The antibody Fv in this study covered a mostly helical surface of FliS, a flagellar export chaperone from Limnobacter. One helix offered a mix of charged and aliphatic side chains, largely to VL, while a helix later in the sequence lay mainly against VH. All structures and outcomes here were computed rather than measured, with each effect judged by comparing predicted interfaces.

Target sequence: MNAFDVNVDIARMYGAKAYKSVDLNTAVISATPHGLITMLMDEAIKRMRLAVIHMEERRYAEKGTCIGKAIQIIQDGLMAALNMEEGGEIALRLKGLYEYTTQQLVLSSARNDPALLQVCIDIMGEIRAGWVEIAHVADSAAKSASAGV

Starting design: VH: DVQLQESGPSLVKPSQTLSLTCSVTGDSYTSVGWSWIRKFPGNRLEYMGYVNYIGNAYYNPSLKSRISITRDTSKNQYYLDLNSVTTEDTATYYCANQLGQYWGQGTLVTVSA VL: DIVLTQSPATLSVTPGNSVSLSCRASQSIDELLHWYQQKSHESPRLLIKAARILNSGIPSRFSGSGSGTDFTLSINSVETEDFGMYFCQQAFLQVFTFGGGTKLEIK

The predicted pose of the binder on its target:
């Protein structure tokens, strides 16, 4: 599999739906499909970390806004953009993790339980770490194909 | 009311492992995790890493191959192990909760032959 | 890694005057930036969390502002007990970092 084929497989996993879940502008339009998904993951993590701080400060309206936006990013951005028809086992596993995470976010908000938020942050952090590693592998393959062919 | 206390050796020889313990007493407030931070003689702070409440640890990349942060929740203790120390690891070591609200008093560790 | 650049490295001020300390992040961290004070022979003390939220027990002469990459700690009418080191710290993602610090000293 060459770097172009690996990049196509990544794009099939999240398809054109990824662009819908991000407010598009010139900088976002120039981002790769991988980069757009990374931005969604980063935004979800940011919202969850802010929610922890707001919850600890008893700023419950701000906490609710942050958790709501994190759920929207995960459900309407990351999970909805999954290509379940062509993403195979990885897409199915990611869907399950996203569903579990949104369920825990709802529970955390209802109970004002920052420990459940930390679980969600940890899960999304691990997904992001794996996602970034895929891009690193694809970039190395692209450089080898360029140099070798 | 949460109180943190660092304990361990104040002098460690180069190439040895620095092992420190953070003991936490009082009402268990924090639900997020516990951190190790150090202050070098030049007044520079370094965030070394943390262990969260479910036991996952995250480390400063500059220390990744040498550092381990672990916990024993039954003793309410958190541990730092830093392998293969050099004189550049001479610092005051602090434990704190991850949100930075509660800090130990710090323990000076000197690395010297 | 997210690099935090603090400026100036040293700031000399006469008590009663106001100051601003700068922290710049190498990428957007939204509002996930904290400010600490560390006086000689003391542990760090959390002043400001999430860019602008004053921590409990901190005098109201301290305030924070900024979002994204540019952050400011302001001290209105500096008092003699305010001299010492000031650090910013980012709490984005899974790896946290401190800035290099600003020393606030008497002019």
């Amino acid at each position: 599999m060459n770097a172009f084929d690996v990049n196509v497989d990544i794009a099939r996993m999240y398809g054109a739906k990824a662009y819908k879940s991000v407010d598009l502008n010139t900088a976002v339009i120039s981002a790769t499909p991988h980069g757009l998904i990374t931005m969604l993951m980063d935004e979800a993590i940011k919202r969850m970390r802010l929610a922890v701080i707001h919850m600890e400060e008893r700023r419950y309206a701000e906490k609710g806004t942050c958790i709501g936006k994190a759920i929207q990013i995960i459900q309407d951005g990351l999970m909805a953009a999954l290509n379940m028809e062509e993403g195979g086992e990885i897409a199915l596993r990611l869907k399950g993790l996203y569903e579990y995470t949104t369920q825990q976010l709802v529970l955390s908000s209802a109970r004002n339980d920052p420990a459940l938020l930390q679980v969600c942050i940890d899960i999304m952090g691990e997904i992001r770490a794996g996602w970034v590693e895929i891009a690193h592998v694809a970039d190395s393959a692209a450089k080898s194909a360029s140099a070798g062919v | 009311d949460v109180q943190l206390q660092e304990s361990g050796p104040s002098l460690v020889k180069p190439s040895q492992t620095l092992s420190l313990t953070c003991s936490v007493t009082g009402d268990s407030y924090t639900s997020v995790g516990w951190s190790w931070i150090r202050k070098f003689p030049g007044n520079r702070l370094e965030y070394m890493g943390y262990v969260n409440y479910i036991g996952n640890a995250y480390y400063n990349p500059s220390l990744k191959s040498r550092i381990s942060i672990t916990r024993d929740t039954s003793k309410n203790q958190y541990y730092l192990d830093l392998n293969s120390v050099t004189t550049e690891d001479t610092a005051t070591y602090y434990c704190a909760n991850q949100l930075g609200q509660y800090w130990g008093q710090g323990t000076l560790v000197t690395v010297s032959a | 890694d997210i690099v935090l650049t603090q400026s100036p490295a040293t700031l000399s001020v006469t008590p009663g005057n106001s100051v601003s300390l700068s922290c710049r992040a190498s990428q957007s961290i939204d509002e996930l930036l904290h400010w600490y004070q560390q006086k000689s022979h003391e542990s760090p003390r959390l002043l400001i969390k999430a860019a602008r939220i004053l921590n409990s027990g901190i005098p109201s002469r301290f305030s924070g502002s900024g979002s994204g990459t540019d952050f400011t700690l302001s001290i209105n009418s500096v008092e003699t007990e305010d001299f010492g080191m000031y650090f910013c710290q980012q709490a984005f993602l899974q790896v946290f970092t401190f800035g290099g610090g600003t020393k606030l000293e008497i002019k």

Numbering is sequential along each chain, and antibody residues are marked VH or VL. Each variant was made from, and compared with, the running best, initially the starting design.

## Variant 1: VL S28->T

VL S28, in CDR-L1, only grazed target K46. Replacing it with threonine decreased predicted affinity. The variant could not be placed reliably on the target, so any cost of the extra methyl group went unexplained.

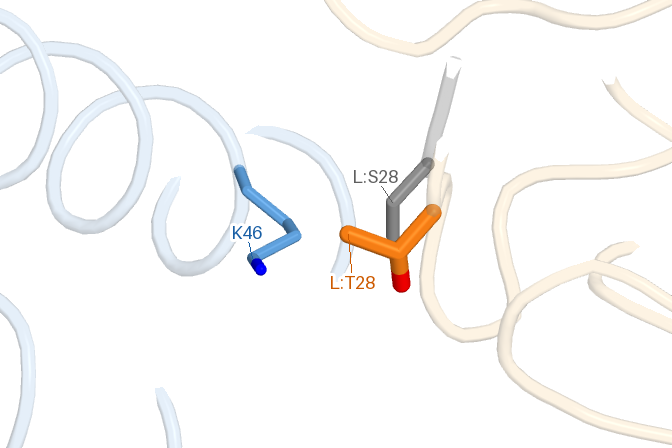
VL S28->T beside target K46, with the old side chain gray, the new one orange and target residues blue. Only one of the repeated predictions is pictured each time, with dashes for its possible hydrogen bonds; the description keeps to bonds found in a majority of the models.

## Variant 2: VL F92->Q

The ring of VL F92, in CDR-L3, rested against target D42 and K46. Glutamine was predicted to be tolerated, with about the same affinity, and was not carried forward. It kept the K46 contact and formed a backbone hydrogen bond to target R49. VL D30 gained a salt bridge with K46, while VL L93 lost target R128. The polar gains may have offset the lost packing.

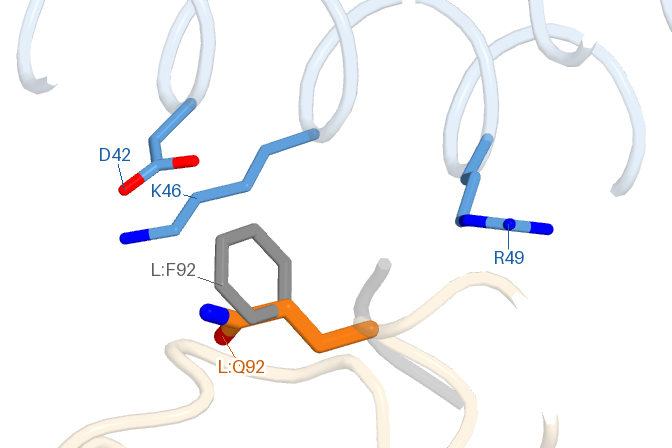
VL F92->Q with target D42, K46 and R49.

## Variant 3: VL S28->Y

This mutation put a large aromatic ring in place of the serine at the edge of target K46. Predicted affinity fell sharply. The binding position was again uncertain, leaving poor accommodation of a larger side chain as only a possible explanation.

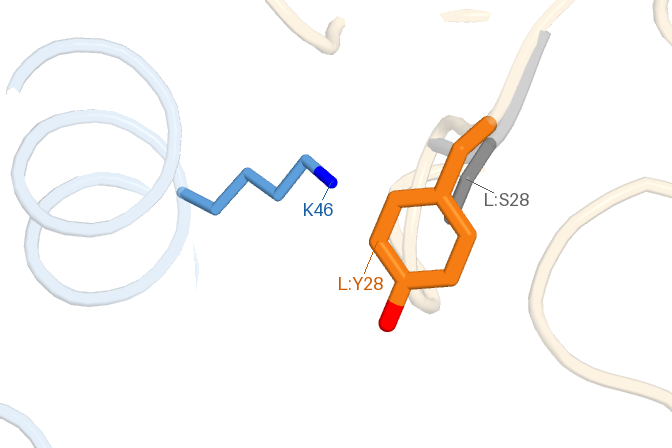
VL S28->Y laid onto the earlier design's pose, near target K46.

## Variant 4: VH Y53->S + I54->V

In CDR-H2, VH Y53 lay against target A115, Q118 and V119 and hydrogen-bonded to the A115 backbone, while VH I54 contacted target D122. Shrinking both was predicted to be advantageous, and the pair entered the running best.

The new residues touched the helix only lightly. VH V32 now met target P114 and VH N52 met Q118, although VH S31 lost A115 and VH Y58 lost its hydrogen bond to target E126. Less bulk may have let the loops settle differently, but this variant could not apportion credit between the mutations.

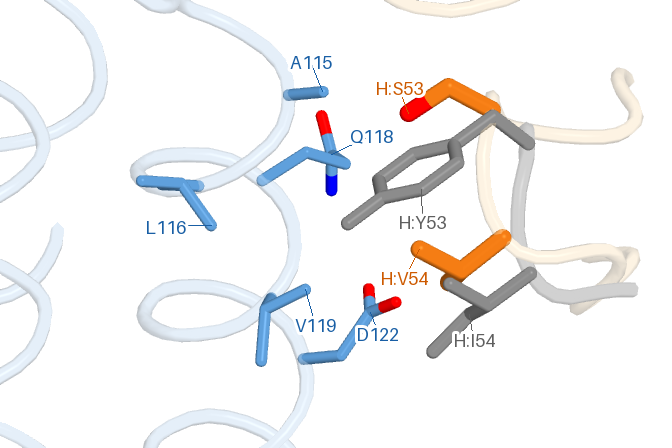
VH Y53->S + I54->V with target A115, L116, Q118, V119 and D122.

## Variant 5: VL L93->Q

VL L93, in CDR-L3, leaned on target R128 and made a backbone hydrogen bond to target R49. With glutamine there, predicted affinity decreased. The new side chain only brushed R128, and the backbone bond was gone. Hydrogen bonds to target D122 also shifted, from VH N56 and Y58 to VH Y50. Leucine probably fitted the aliphatic part of R128 better than a polar amide did.

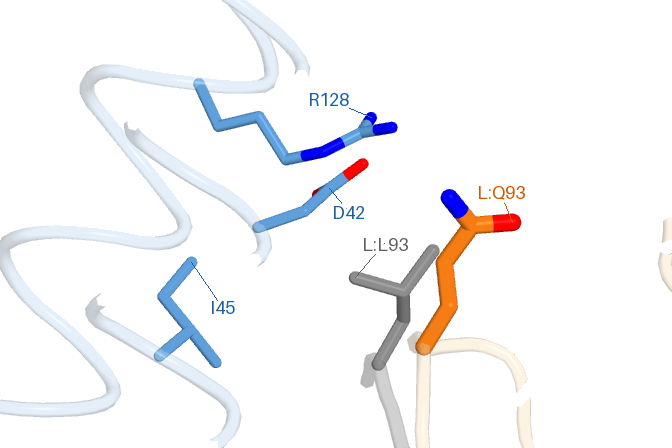
VL L93->Q with target D42, I45 and R128.

## Variant 6: VH T30->K

VH T30, in CDR-H1, had marginal contact with target E56 and P114. Lysine increased predicted affinity and was carried forward. Its contacts remained just as faint, though VH Y58 gained packing against target D122. A positive charge near acidic E56 might have helped, but no salt bridge appeared, and the contacts did not clearly explain the gain.

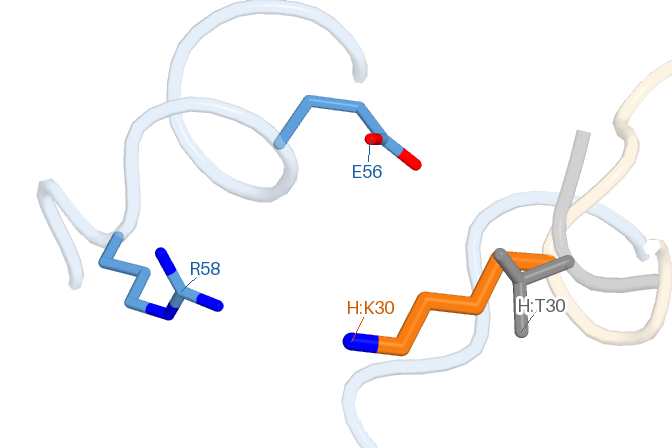
VH T30->K with target E56 and R58.

## Variant 7: VH N52->R + S53->Y

VH N52 hydrogen-bonded to target D122, and neighbouring VH S53 skimmed target A115 and V119. Enlarging both was predicted to be severely damaging. No dependable binding arrangement emerged. Although arginine can pair with aspartate, the two bulky residues together may have crowded CDR-H2 against the helix.

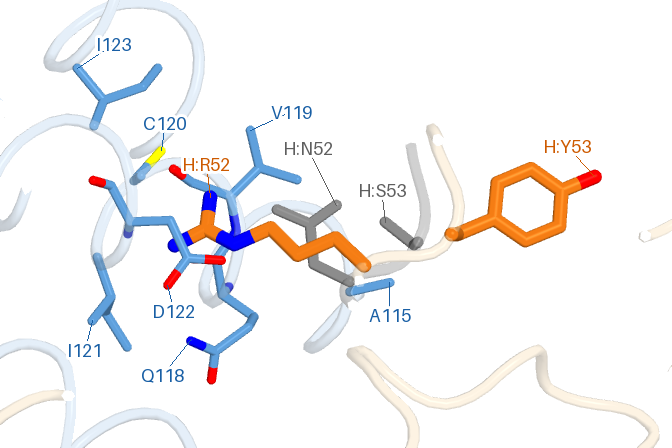
VH N52->R + S53->Y laid onto the earlier design's pose, with target A115, Q118, V119 and D122 among the residues drawn.

## Variant 8: VL F92->D

In the running best, VL F92 contacted target D42, I45 and K46, and its backbone hydrogen-bonded to R49. Aspartate lowered predicted affinity. It formed a salt bridge with K46 but gave up the other contacts, and the backbone bond from VL A91 to R49 also disappeared. Since neutral glutamine had been tolerated, the likely problem was a short, negatively charged side chain close to acidic D42.

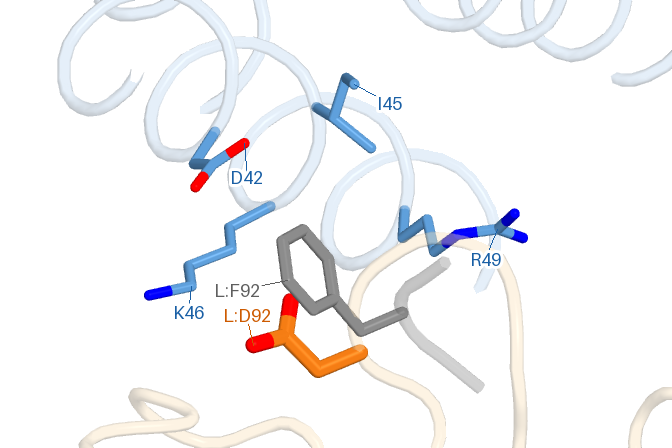
VL F92->D with target D42, I45, K46 and R49.

## Variant 9: VH S53->Y

The original tyrosine was restored on its own, replacing the serine that lightly touched target A115 and V119. Predicted affinity decreased. The ring rested on A115 without recovering its earlier hydrogen bond. This suggested that the small serine had contributed to the gain in variant 4. The milder loss than in variant 7 also implied that VH R52 had added to the damage there.

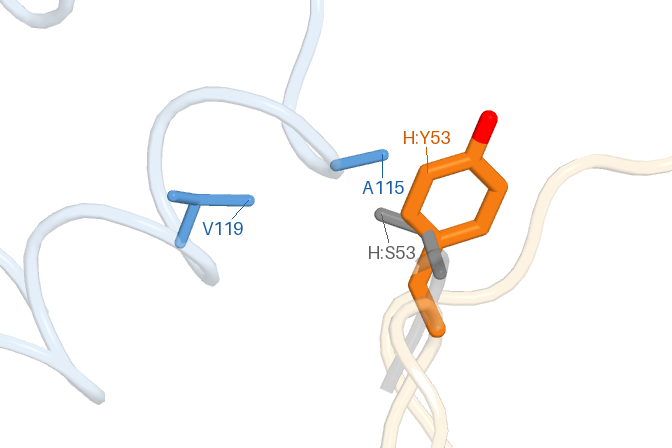
VH S53->Y with target A115 and V119.

## Variant 10: VH S53->R + VL D30->I

VH S53 sat at the fringe of target A115 and V119. VL D30, in CDR-L1, contacted target K46 and formed a salt bridge with R47, despite lying near the like charge of E43. The combination caused a large drop in predicted affinity.

VH R53 paired with target D113 and touched A115 and L116. VL I30 retained K46 but could not bridge to R47, and VL S28 lost a backbone hydrogen bond to K46. Either added bulk in VH or lost charge in VL could have been responsible.

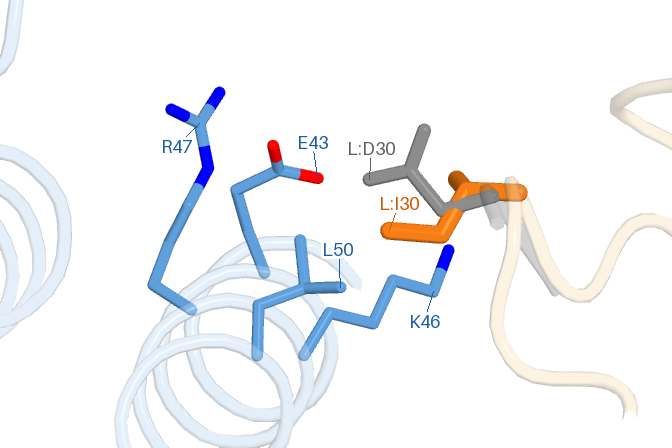
VL D30->I with target E43, K46, R47 and L50.

## Variant 11: VL S28->F + L93->D

VL S28 made a backbone hydrogen bond to target K46, while VL L93 made one to R49 and lay along R128. Together, the mutations were predicted to be damaging. VL F28 found no lasting contact, and VL D93 only grazed R49, forming no salt bridge with either arginine. VL F92 lost target I45, VL F96 lost R49, and the VL D30 salt bridge moved from R47 to K46. Looser CDR-L3 packing was a plausible cause, though neither mutation was isolated.

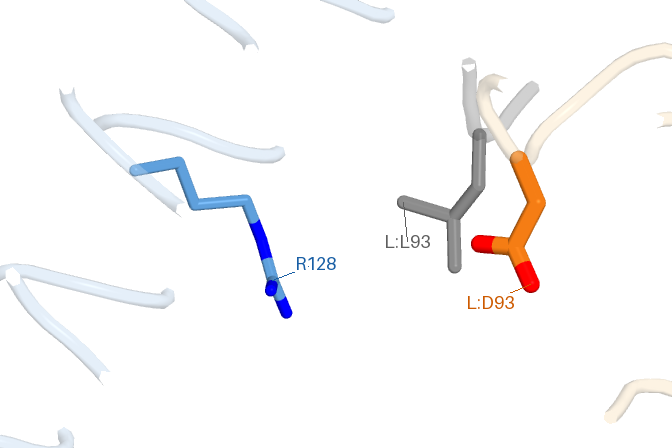
VL L93->D near target R128.

## Variant 12: VL K49->P

The framework residue VL K49 lay against target I53 and E57 and formed a salt bridge with E57. Predicted affinity decreased steeply with proline. It still touched E57, but the salt bridge and I53 contact vanished, as did the hydrogen bond from VL A91 to target R49. Besides removing the charge, proline may have distorted the backbone leading into CDR-L2.

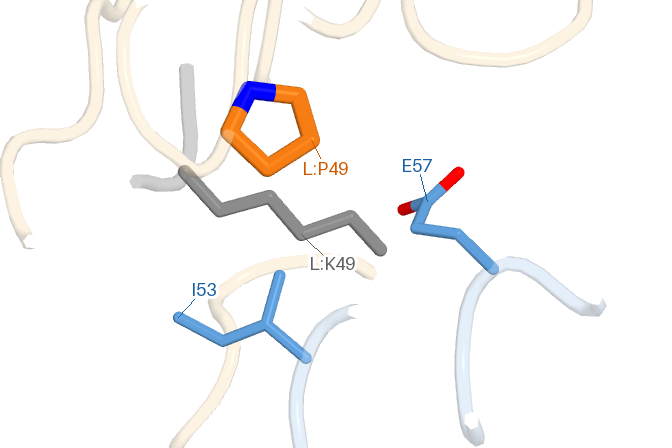
VL K49->P with target I53 and E57.

## Variant 13: VL S28->P

Proline was substituted for the serine whose backbone hydrogen-bonded to target K46. The change was predicted to be damaging. Only a glancing K46 contact remained, perhaps because the rigid ring altered the loop. Taken with the earlier substitutions, this suggested that the site suited a small, unbranched residue.

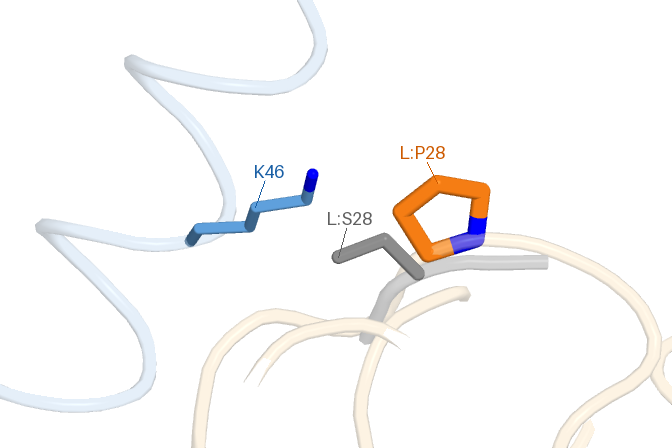
VL S28->P beside target K46.

## Variant 14: VL I53->W

VL I53, in CDR-L2, nestled against target E57 and R59. Tryptophan brought a large decrease in predicted affinity. It kept R59 and reached target H54 but lost E57, and the bond from VL S28 to target K46 broke. The broad ring may have nudged VL out of position.

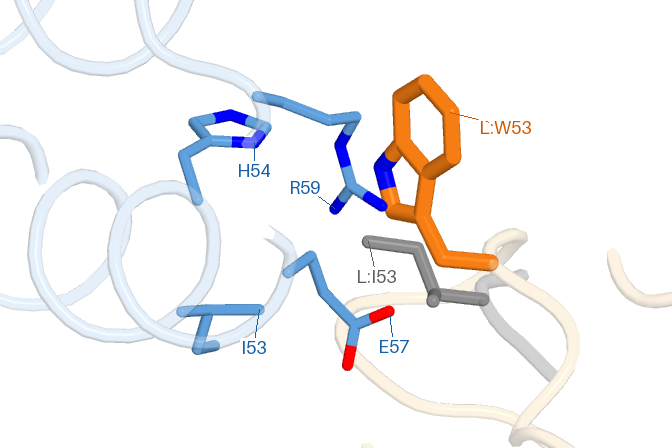
VL I53->W with target I53, H54, E57 and R59.

## Variant 15: VH Y58->F

VH Y58, in CDR-H2, lay across target D122 and E126 and hydrogen-bonded to E126. Removing its hydroxyl increased predicted affinity, making this the running best. Phenylalanine preserved both packing contacts, while VH Y50 gained a hydrogen bond to target Q118 and VL D30 a salt bridge with K46. The ring apparently mattered more than the hydroxyl, whose loss may have allowed a better overall fit.

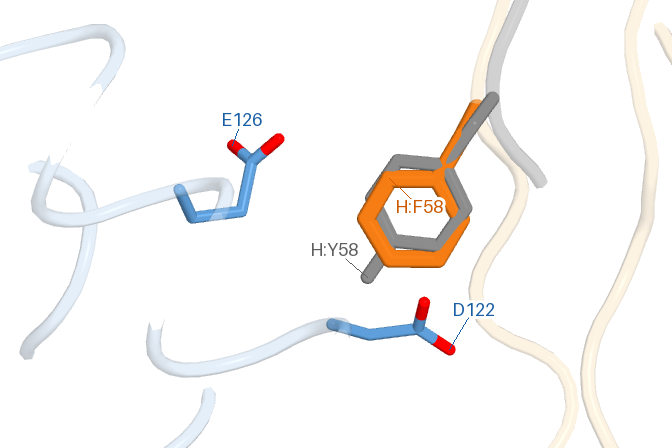
VH Y58->F with target D122 and E126.

## Variant 16: VL L93->Y

VL L93 still rested against target R128. Tyrosine in its place was predicted to be strongly damaging. The R128 contact survived, but VL D30 lost its salt bridge with target R47. These changes explained little of so large a loss, although leucine's size and shape seemed to suit the site better than any replacement tried.

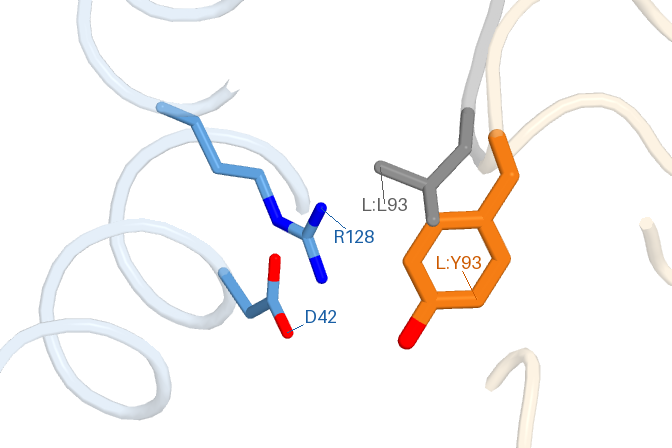
VL L93->Y with target D42 and R128.

## The overall best and what FliS favored

Variant 15 was the overall best, carrying VH T30->K + Y53->S + I54->V + Y58->F with VL unchanged. Its interface was modelled with confidence, and its predicted affinity was far above that of the start.

Final design: VH: DVQLQESGPSLVKPSQTLSLTCSVTGDSYKSVGWSWIRKFPGNRLEYMGYVNSVGNAFYNPSLKSRISITRDTSKNQYYLDLNSVTTEDTATYYCANQLGQYWGQGTLVTVSA VL: DIVLTQSPATLSVTPGNSVSLSCRASQSIDELLHWYQQKSHESPRLLIKAARILNSGIPSRFSGSGSGTDFTLSINSVETEDFGMYFCQQAFLQVFTFGGGTKLEIK

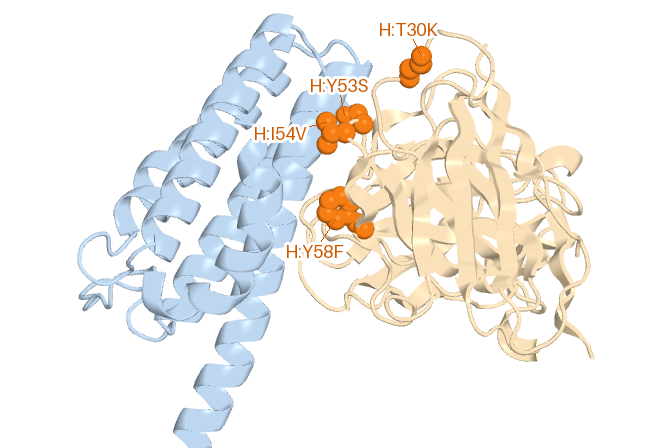
The final complex, with the target pale blue, the binder pale orange and side chains that differ from the start as orange spheres.

Along the target surface from D42 to R59, the predictions favored retaining the VL contacts. VL D30 supplied a negative charge for K46 and R47, and VL K49 a positive one for E57. Hydrophobic VL L32, I53, F92 and F96 provided packing, while the backbone at VL 91 and 92 hydrogen-bonded to R49. Glutamine was tolerated at VL 92, and leucine was preferred at VL 93, against target R128.

From target P114 to E126, the favored design combined hydrogen bonds from VH Y50 and N52 to D122, a small serine at VH 53 beside V54, and a nonpolar ring at VH 58. Lysine was preferred to threonine at VH 30.

The predictions argued against bulk at VH 53, large aromatics at VL 53 or 93, aspartate at VL 92, proline at VL 49, and every tested replacement of VL S28. A new salt bridge did not by itself raise predicted affinity when the surrounding fit suffered.